# Nanobody mutations at the surface of YaeO

The target is YaeO, the Rho-specific inhibitor of transcription termination, from Planctobacterium marinum. The binder is a nanobody of 119 residues.

Target sequence: MLSCDLHDYLEIICMFHYEVSITLKNDTDIDGKALDVGLNAERQEVLTLESKSGIEAVLVEQIKLIEVLTPGARFKQVSLV

Starting nanobody: QVQLVESGGGLVQPGGSLRLSCAASGFGDRLLIMYWVRQAPGKGPEWLSHMAVEPGRTKYTDSVKGRFTISRDNAKNTLYLQMNSLKPDDTAVYYCVALVFDGDLRRYWGQGTQVTVSS

Modelled complex:
Amino acid sequence: MLSCDLHDYLEIICMFHYEVSITLKNDTDIDGKALDVGLNAERQEVLTLESKSGIEAVLVEQIKLIEVLTPGARFKQVSLV
Amino acid sequence: QVQLVESGGGLVQPGGSLRLSCAASGFGDRLLIMYWVRQAPGKGPEWLSHMAVEPGRTKYTDSVKGRFTISRDNAKNTLYLQMNSLKPDDTAVYYCVALVFDGDLRRYWGQGTQVTVSS
């Protein structure tokens, strides 16, 4: 379950369309521009991003780390574990 | 030293319009996102809309989308909520909220302004 502070970080990342590198719990990476965070039909929190292969949806519960790549961003990373 | 001051509330007939203002001071470049939140009698707070201060992106809850418009005057550091097609269900205290980052996240709340929609 995502804390209020962690959700606020995700909202900032999406509202500013930060470029990010997402590390999943299985240690794979997904890079892209964060677009939106919200709930799917199963009420799971989903982060939507624009990657090289198009629009991707990532379950927030599967994310271990988000690194912010955008120059001048107010913070550099968010740990979800 | 930081301050949020709402104004523009009042009594209005159904179908009418109001514009709320929220003057922000003392935040400097720490300010990230500004919100409008309302609380009707006997209900919990409802987030209505918010706006990133740069690059000005906005988001709305479904119940107000198309009727309410959030905007900001950067020179005056003032957030606005234009409310059109008002309904009795829009009756509430409306709050301005600022999300700030200065090493940690922090929220600041205004004192609220009453909006009453009634015949």

Numbering is sequential along each chain and follows no antibody scheme. The site is largely helical, with acidic target residues D5, D8 and E11 alongside the nonpolar surfaces of Y9, I12, M15 and F16. Target loops add H17, R74 and F75, and a strand adds D36 and V37.

All structures and binding outcomes here are computed predictions, not measurements. Each trial mutates the incumbent, the best design up to that point, and is compared with it. Every mutation is in the nanobody.

## Trial 1: L105->I

L105, in CDR3, packs against target D8, Y9 and I12. Once L105->I is made, the predicted interaction is severely undermined, and the starting design stays. No reliable pose emerges. Moving the branch closer to the backbone may spoil the fit, at least in this background.

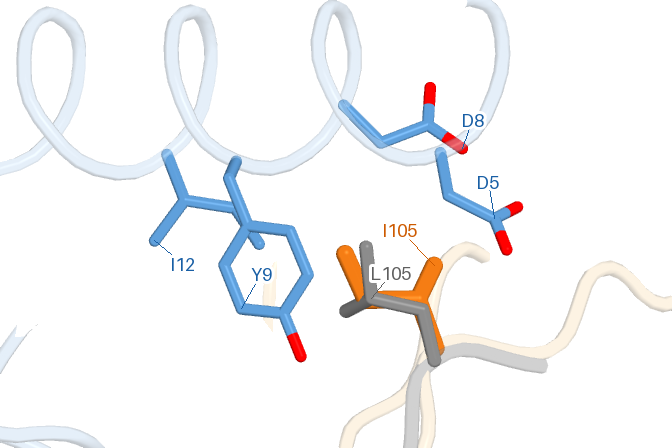
L105->I beside target D5, D8, Y9 and I12, with the old side chain gray, the new one orange and target residues blue. Throughout, dashed lines are the polar contacts of just the one model drawn; the description keeps to bonds found in a majority of the models.

## Trial 2: P55->N/R57->N/L105->I

The same mutation joins two in CDR2, where P55 rests on target F16 and R57 packs against and hydrogen-bonds to target M15 and H17. As far as predicted binding goes, the combination is neutral, and it is not retained. Both asparagines bond to the target's M15 backbone, while binder E54 gains contact with target F16 and a salt bridge to R74. I105 keeps the leucine's partners, so its effect evidently depends on context.

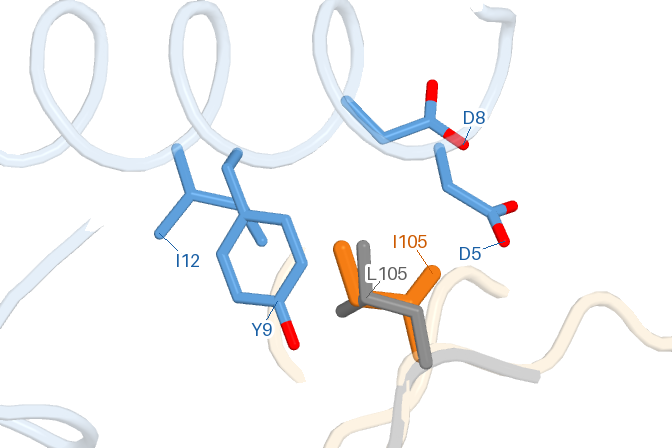
L105->I with target D5, D8, Y9 and I12.

## Trial 3: D29->Y/H50->A/R57->E

D29, in CDR1, bonds through its backbone to target R74. In CDR2, H50 bonds to target E11 and packs on M15, while R57 engages target M15 and H17. With these mutations installed, the nanobody is predicted to be a superior binder and becomes the incumbent.

Y29 adds packing and hydrogen bonding at target R74 and a bond to the G72 backbone. A50 still touches target M15, and E57 loses the bond to that residue's backbone but keeps its other contacts. Binder Y35 now packs on and bonds to target E11, perhaps using room the histidine vacates. This trial cannot apportion the gain.

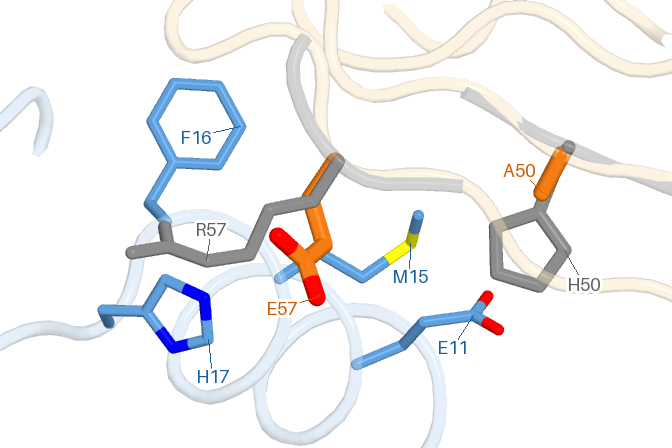
R57->E and H50->A with target E11, M15, F16 and H17.

## Trial 4: Y29->D

This reversion removes the tyrosine that contacts target G72 and R74. Against the target, the Y29->D form is predicted to perform on a par with the incumbent, so Y29 stays. Only the backbone bond to target R74 survives. The tyrosine's extra contacts therefore seem dispensable, which points to H50->A, R57->E or both as the source of the previous gain.

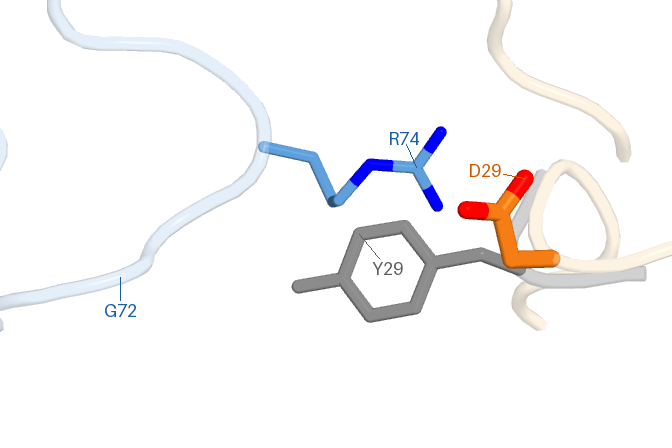
Y29->D with target G72 and R74.

## Trial 5: I33->L

I33, in CDR1, lies against target E11, I12 and M15. I33->L yields a binder predicted to grip far less firmly, and it is discarded. The model finds no dependable placement. Since the two side chains are isomers, shape probably matters here beyond hydrophobicity.

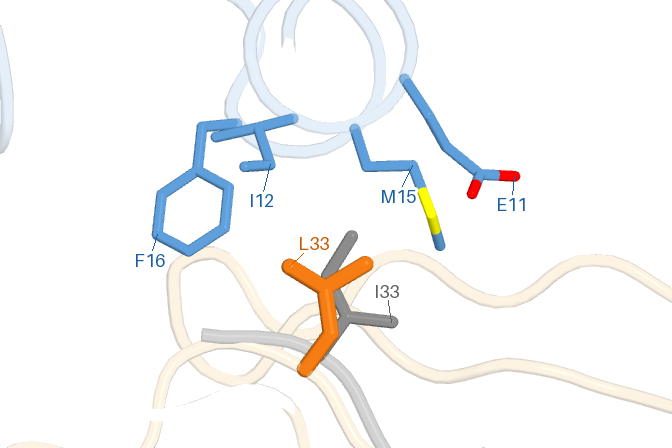
I33->L laid onto the earlier design's pose, with target E11, I12, M15 and F16.

## Trial 6: E54->G

Here E54->G is examined, at a CDR2 residue that only grazes target F16 and R74. Predicted binding is enhanced, and the variant becomes the incumbent. G54 makes no lasting contact, so contacts do not explain the gain. Glycine may let the loop settle more comfortably, or remove a charge that is costly to shield from water.

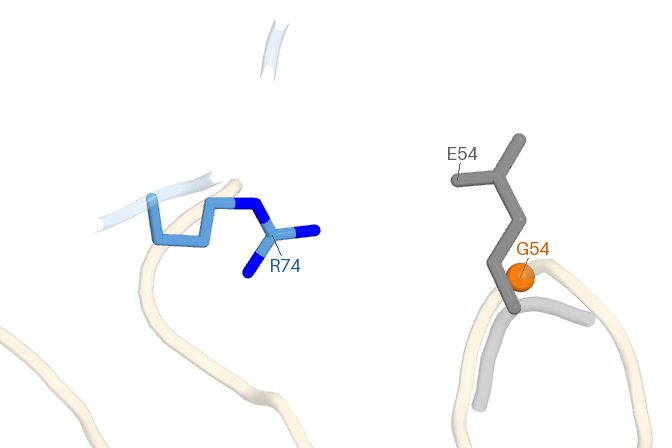
E54->G near target R74.

## Trial 7: Y29->D/R30->S/E57->Y

Y29 contacts target G72 and R74, R30 brushes R74, and E57 packs on target M15 and bonds to H17. Once all three are replaced, the predicted interaction is preserved, and the incumbent stands.

D29 keeps the backbone bond, S30 remains peripheral, and Y57 lies against target F16 and H17. A salt bridge to target E11 passes from binder K59 to R107, and binder F101 leaves target F75. These gains and losses may roughly cancel.

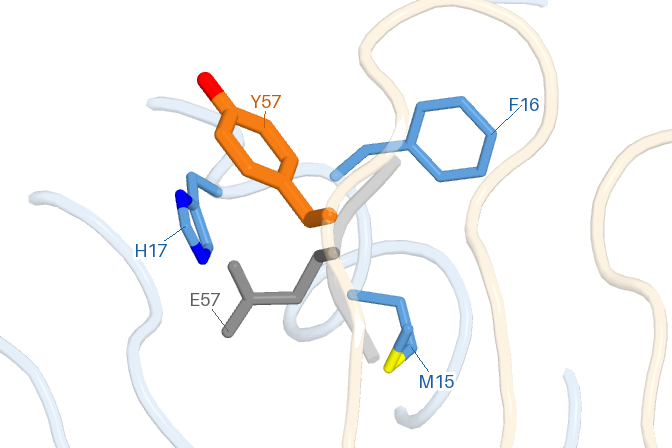
E57->Y with target M15, F16 and H17.

## Trial 8: L32->E

L32, in CDR1, nestles against target I12, F16 and R74. For predicted binding, L32->E is strongly detrimental and is dropped. No convincing complex forms. Although glutamate could in principle pair with the arginine, burying its charge against two hydrophobic residues probably costs much more.

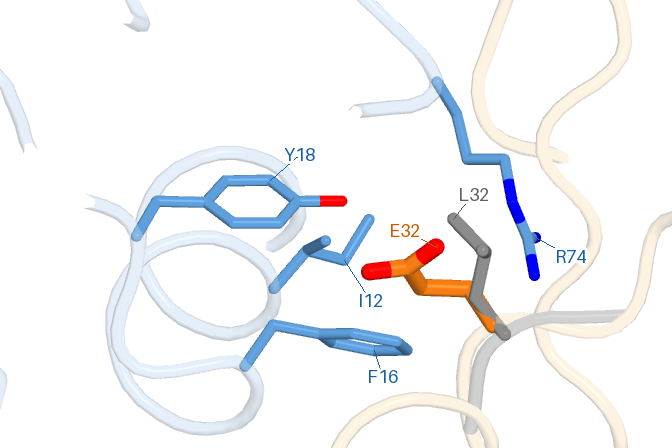
L32->E laid onto the earlier design's pose, with target I12, F16, Y18 and R74.

## Trial 9: I33->L/P55->G/D104->E

I33 packs on target E11, I12 and M15, P55 rests on target F16, and D104, in CDR3, has no stable partner. With the three mutations installed, the model expects a far inferior binder, which is set aside.

L33 retains only target M15, G55 holds no steady contact, and E104 skims target Y9. Binder Y35 loses target E11, and binder Y29 stops packing on R74, although binder L105 gains contacts with target C4, Y9 and I12. Trial 5 makes I33->L the likeliest cause, without clearing the others.

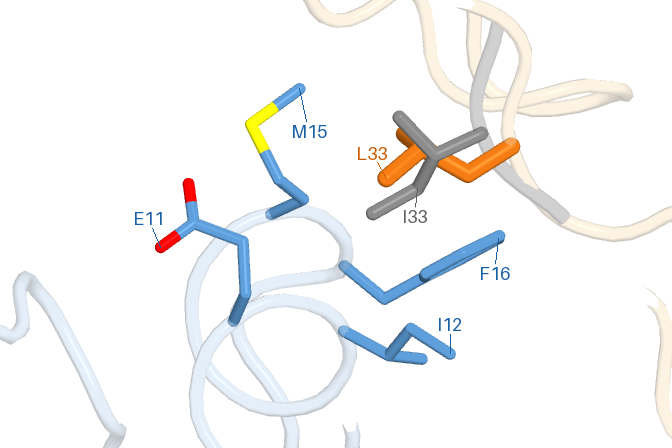
I33->L with target E11, I12, M15 and F16.

## Trial 10: E57->N

E57 packs on target M15 and bonds to H17. The E57->N form is predicted to perform much worse than the incumbent and is not kept. N57 packs on both residues and makes a backbone-to-backbone bond with target M15, but the bond to H17 is gone. Three other binder contacts lapse: P55 with target F16, K59 with E11, and F101 with F75. In this loop context, the shorter side chain may shift how the whole nanobody sits.

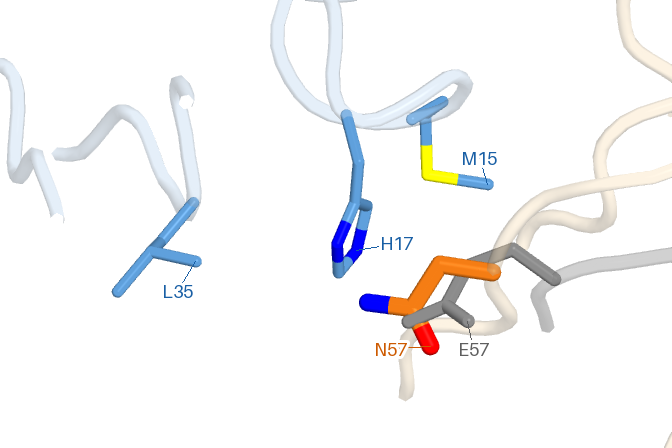
E57->N with target M15, H17 and L35.

## Trial 11: A52->G

A52, in CDR2, sets its methyl group against target M15 and F16. A52->G yields a binder expected to hold the target far less firmly, so alanine stays. No trustworthy pose is found. Glycine plausibly leaves a hydrophobic gap, loosens the backbone, or both.

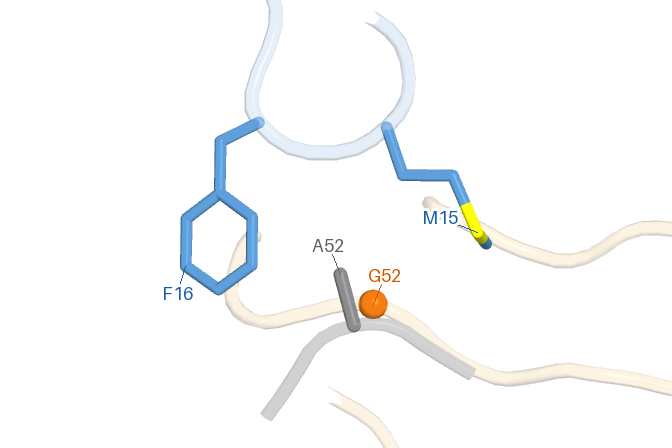
A52->G laid onto the earlier design's pose, with target M15 and F16.

## Trial 12: Y29->D/D104->N/R107->K

This trial alters Y29, which contacts target G72 and R74, the unengaged D104, and R107, which forms a salt bridge from CDR3 to target D8. Predicted binding is sharply diminished, and the incumbent remains. The variant has no well-defined pose. Because Y29->D is tolerated in earlier trials, suspicion falls on the CDR3 changes or on the combination.

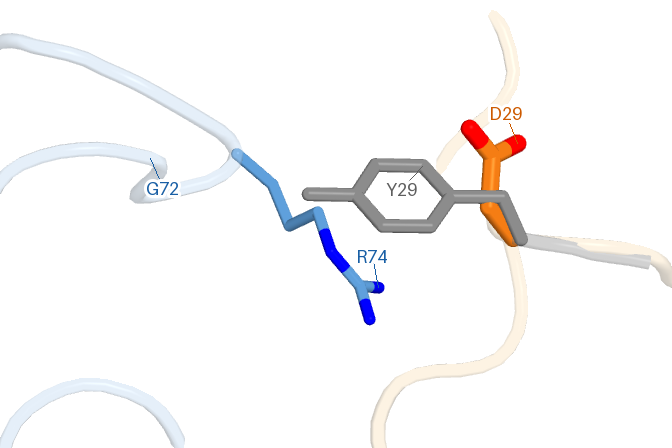
Y29->D laid onto the earlier design's pose, with target G72 and R74.

## Trial 13: L31->M/Y35->H/L105->Q

L31 lightly touches target R74, Y35 packs on and bonds to target E11, and L105 lies on target D5, D8 and Y9. Once these mutations are made, the modelled interaction is badly undermined, and none is kept. The nanobody cannot be placed with confidence. Histidine may fall short of target E11, and polar glutamine may replace leucine's packing poorly, but the effects cannot be separated.

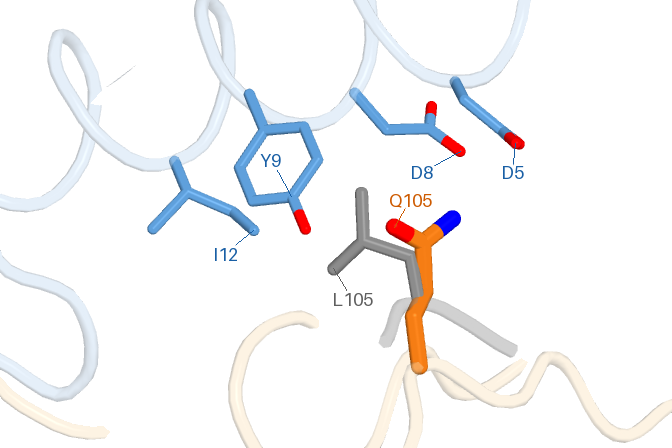
L105->Q laid onto the earlier design's pose, with target D5, D8, Y9 and I12.

## Trial 14: P55->N/E57->N/R107->K

P55 rests on target F16, E57 engages target M15 and H17, and R107 pairs with target D8. As far as predicted binding goes, this set is beneficial, and it becomes the incumbent.

Both asparagines bond to the target's M15 backbone, and N57 also bonds to H17. K107 preserves the salt bridge, while binder A50 no longer packs on target M15. Since E57->N alone fares badly, its effect depends on its companions. Replacing the rigid proline may let both amides align with the target, though a contribution from K107 cannot be excluded.

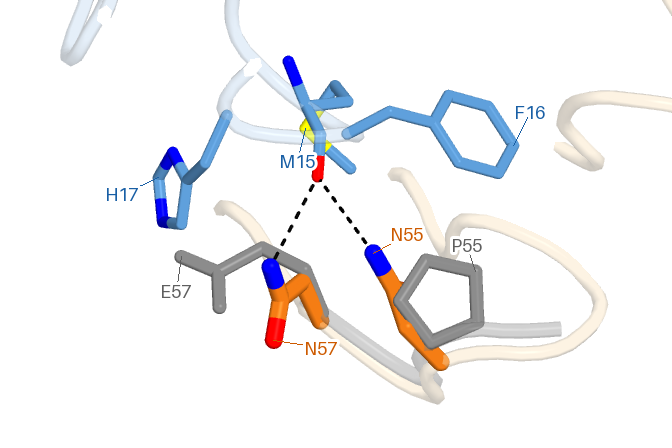
E57->N and P55->N with target M15, F16 and H17.

## Trial 15: K59->R/G103->Y/L105->F

K59 forms salt bridges with target E11 and D36, packs on M15 and bonds to the V37 backbone. G103 has no steady partner, and L105 packs on target D8, Y9 and I12. With these larger residues installed, the nanobody is predicted to be a much poorer binder, and the incumbent holds. No credible pose results. Crowding is a plausible cause, but no single mutation can be blamed.

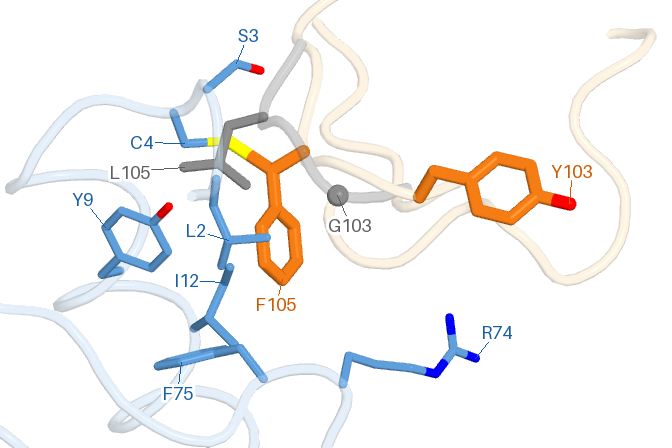
L105->F and G103->Y with target L2, S3, C4, Y9, I12, R74 and F75.

## Trial 16: R30->P/F101->L/K107->S

R30 grazes target R74, F101 in CDR3 packs among target Y9, R74 and F75, and K107 pairs with target D8. This form is predicted to perform far worse than the incumbent and is rejected.

L101 reaches only target R74, neither P30 nor S107 keeps a stable contact, and binder Y29 loses its backbone bond to R74. The loss of aromatic packing, the missing salt bridge and a proline-constrained CDR1 could each contribute.

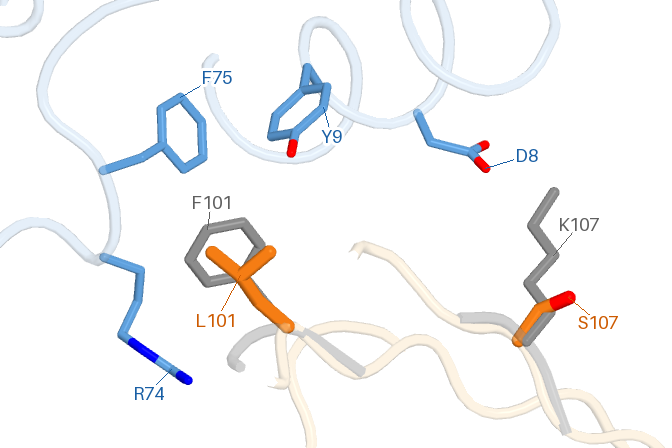
F101->L and K107->S with target D8, Y9, R74 and F75.

## Trial 17: Y29->A

In the incumbent, Y29 holds target R74 only through its backbone. Y29->A yields a binder predicted to grip about as firmly, and tyrosine is retained. Alanine makes the same bond, supporting the inference that the main chain does the useful work here.

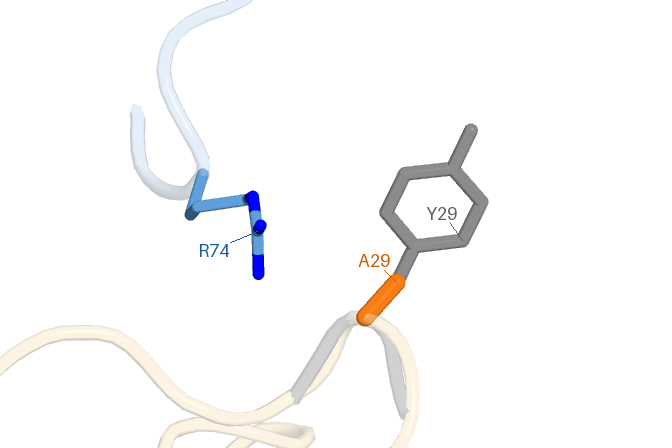
Y29->A with target R74.

## Trial 18: T58->S

Here T58->S is examined, at a CDR2 residue in slight contact with target M15. Predicted binding is essentially unaffected, and the incumbent stays. Serine touches the methionine just as lightly, suggesting that threonine's methyl group adds little.

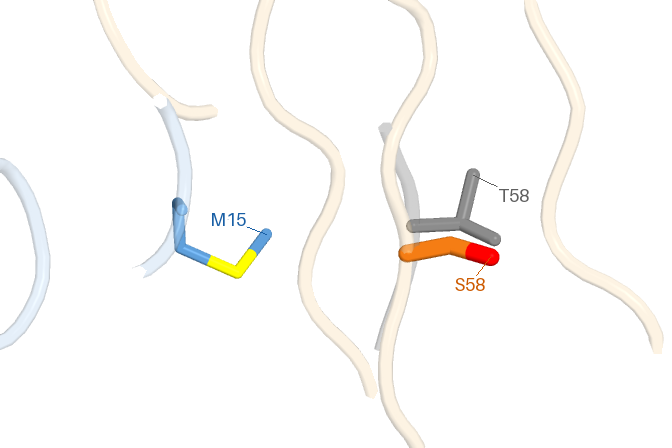
T58->S with target M15.

## The resulting design

The best design overall comes from trial 14 and differs from the start by D29->Y/H50->A/E54->G/P55->N/R57->N/R107->K. Its predicted binding is far better than the starting nanobody's, although the modelled interface is only moderately confident.

Final sequence: QVQLVESGGGLVQPGGSLRLSCAASGFGYRLLIMYWVRQAPGKGPEWLSAMAVGNGNTKYTDSVKGRFTISRDNAKNTLYLQMNSLKPDDTAVYYCVALVFDGDLRKYWGQGTQVTVSS

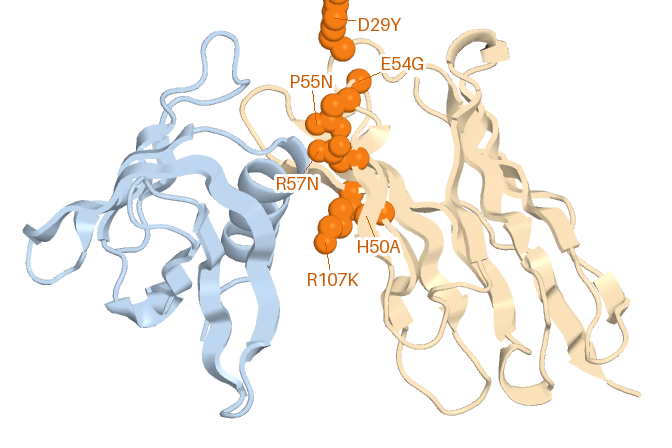
The final complex, with the target pale blue, the binder pale orange and side chains that differ from the start as orange spheres.

## What the target wants from a binder

The predictions favor closely fitted nonpolar residues over target I12, M15 and F16, supplied by binder L32, I33 and A52. Binder L99 and L105 extend the packing along the helix, and aromatic F101 spans target Y9, R74 and F75.

Around this core, the preferred design meets the target's acids with complementary groups: binder Y35 at E11, K59 at E11 and D36, and a cation at position 107 for D8. In CDR2 it has a small residue at 50, glycine at 54, and asparagines at 55 and 57 that bond to the target's M15 backbone. Support for most of these choices comes from combined mutations. Binder position 29 accepts tyrosine, aspartate or alanine, and 58 accepts threonine or serine.

The predictions argue against an acid at binder position 32, leucine at 33, glycine at 52, and asparagine at 57 introduced alone. Replacing L105 is also risky, as only isoleucine is tolerated, and only alongside changes in CDR2.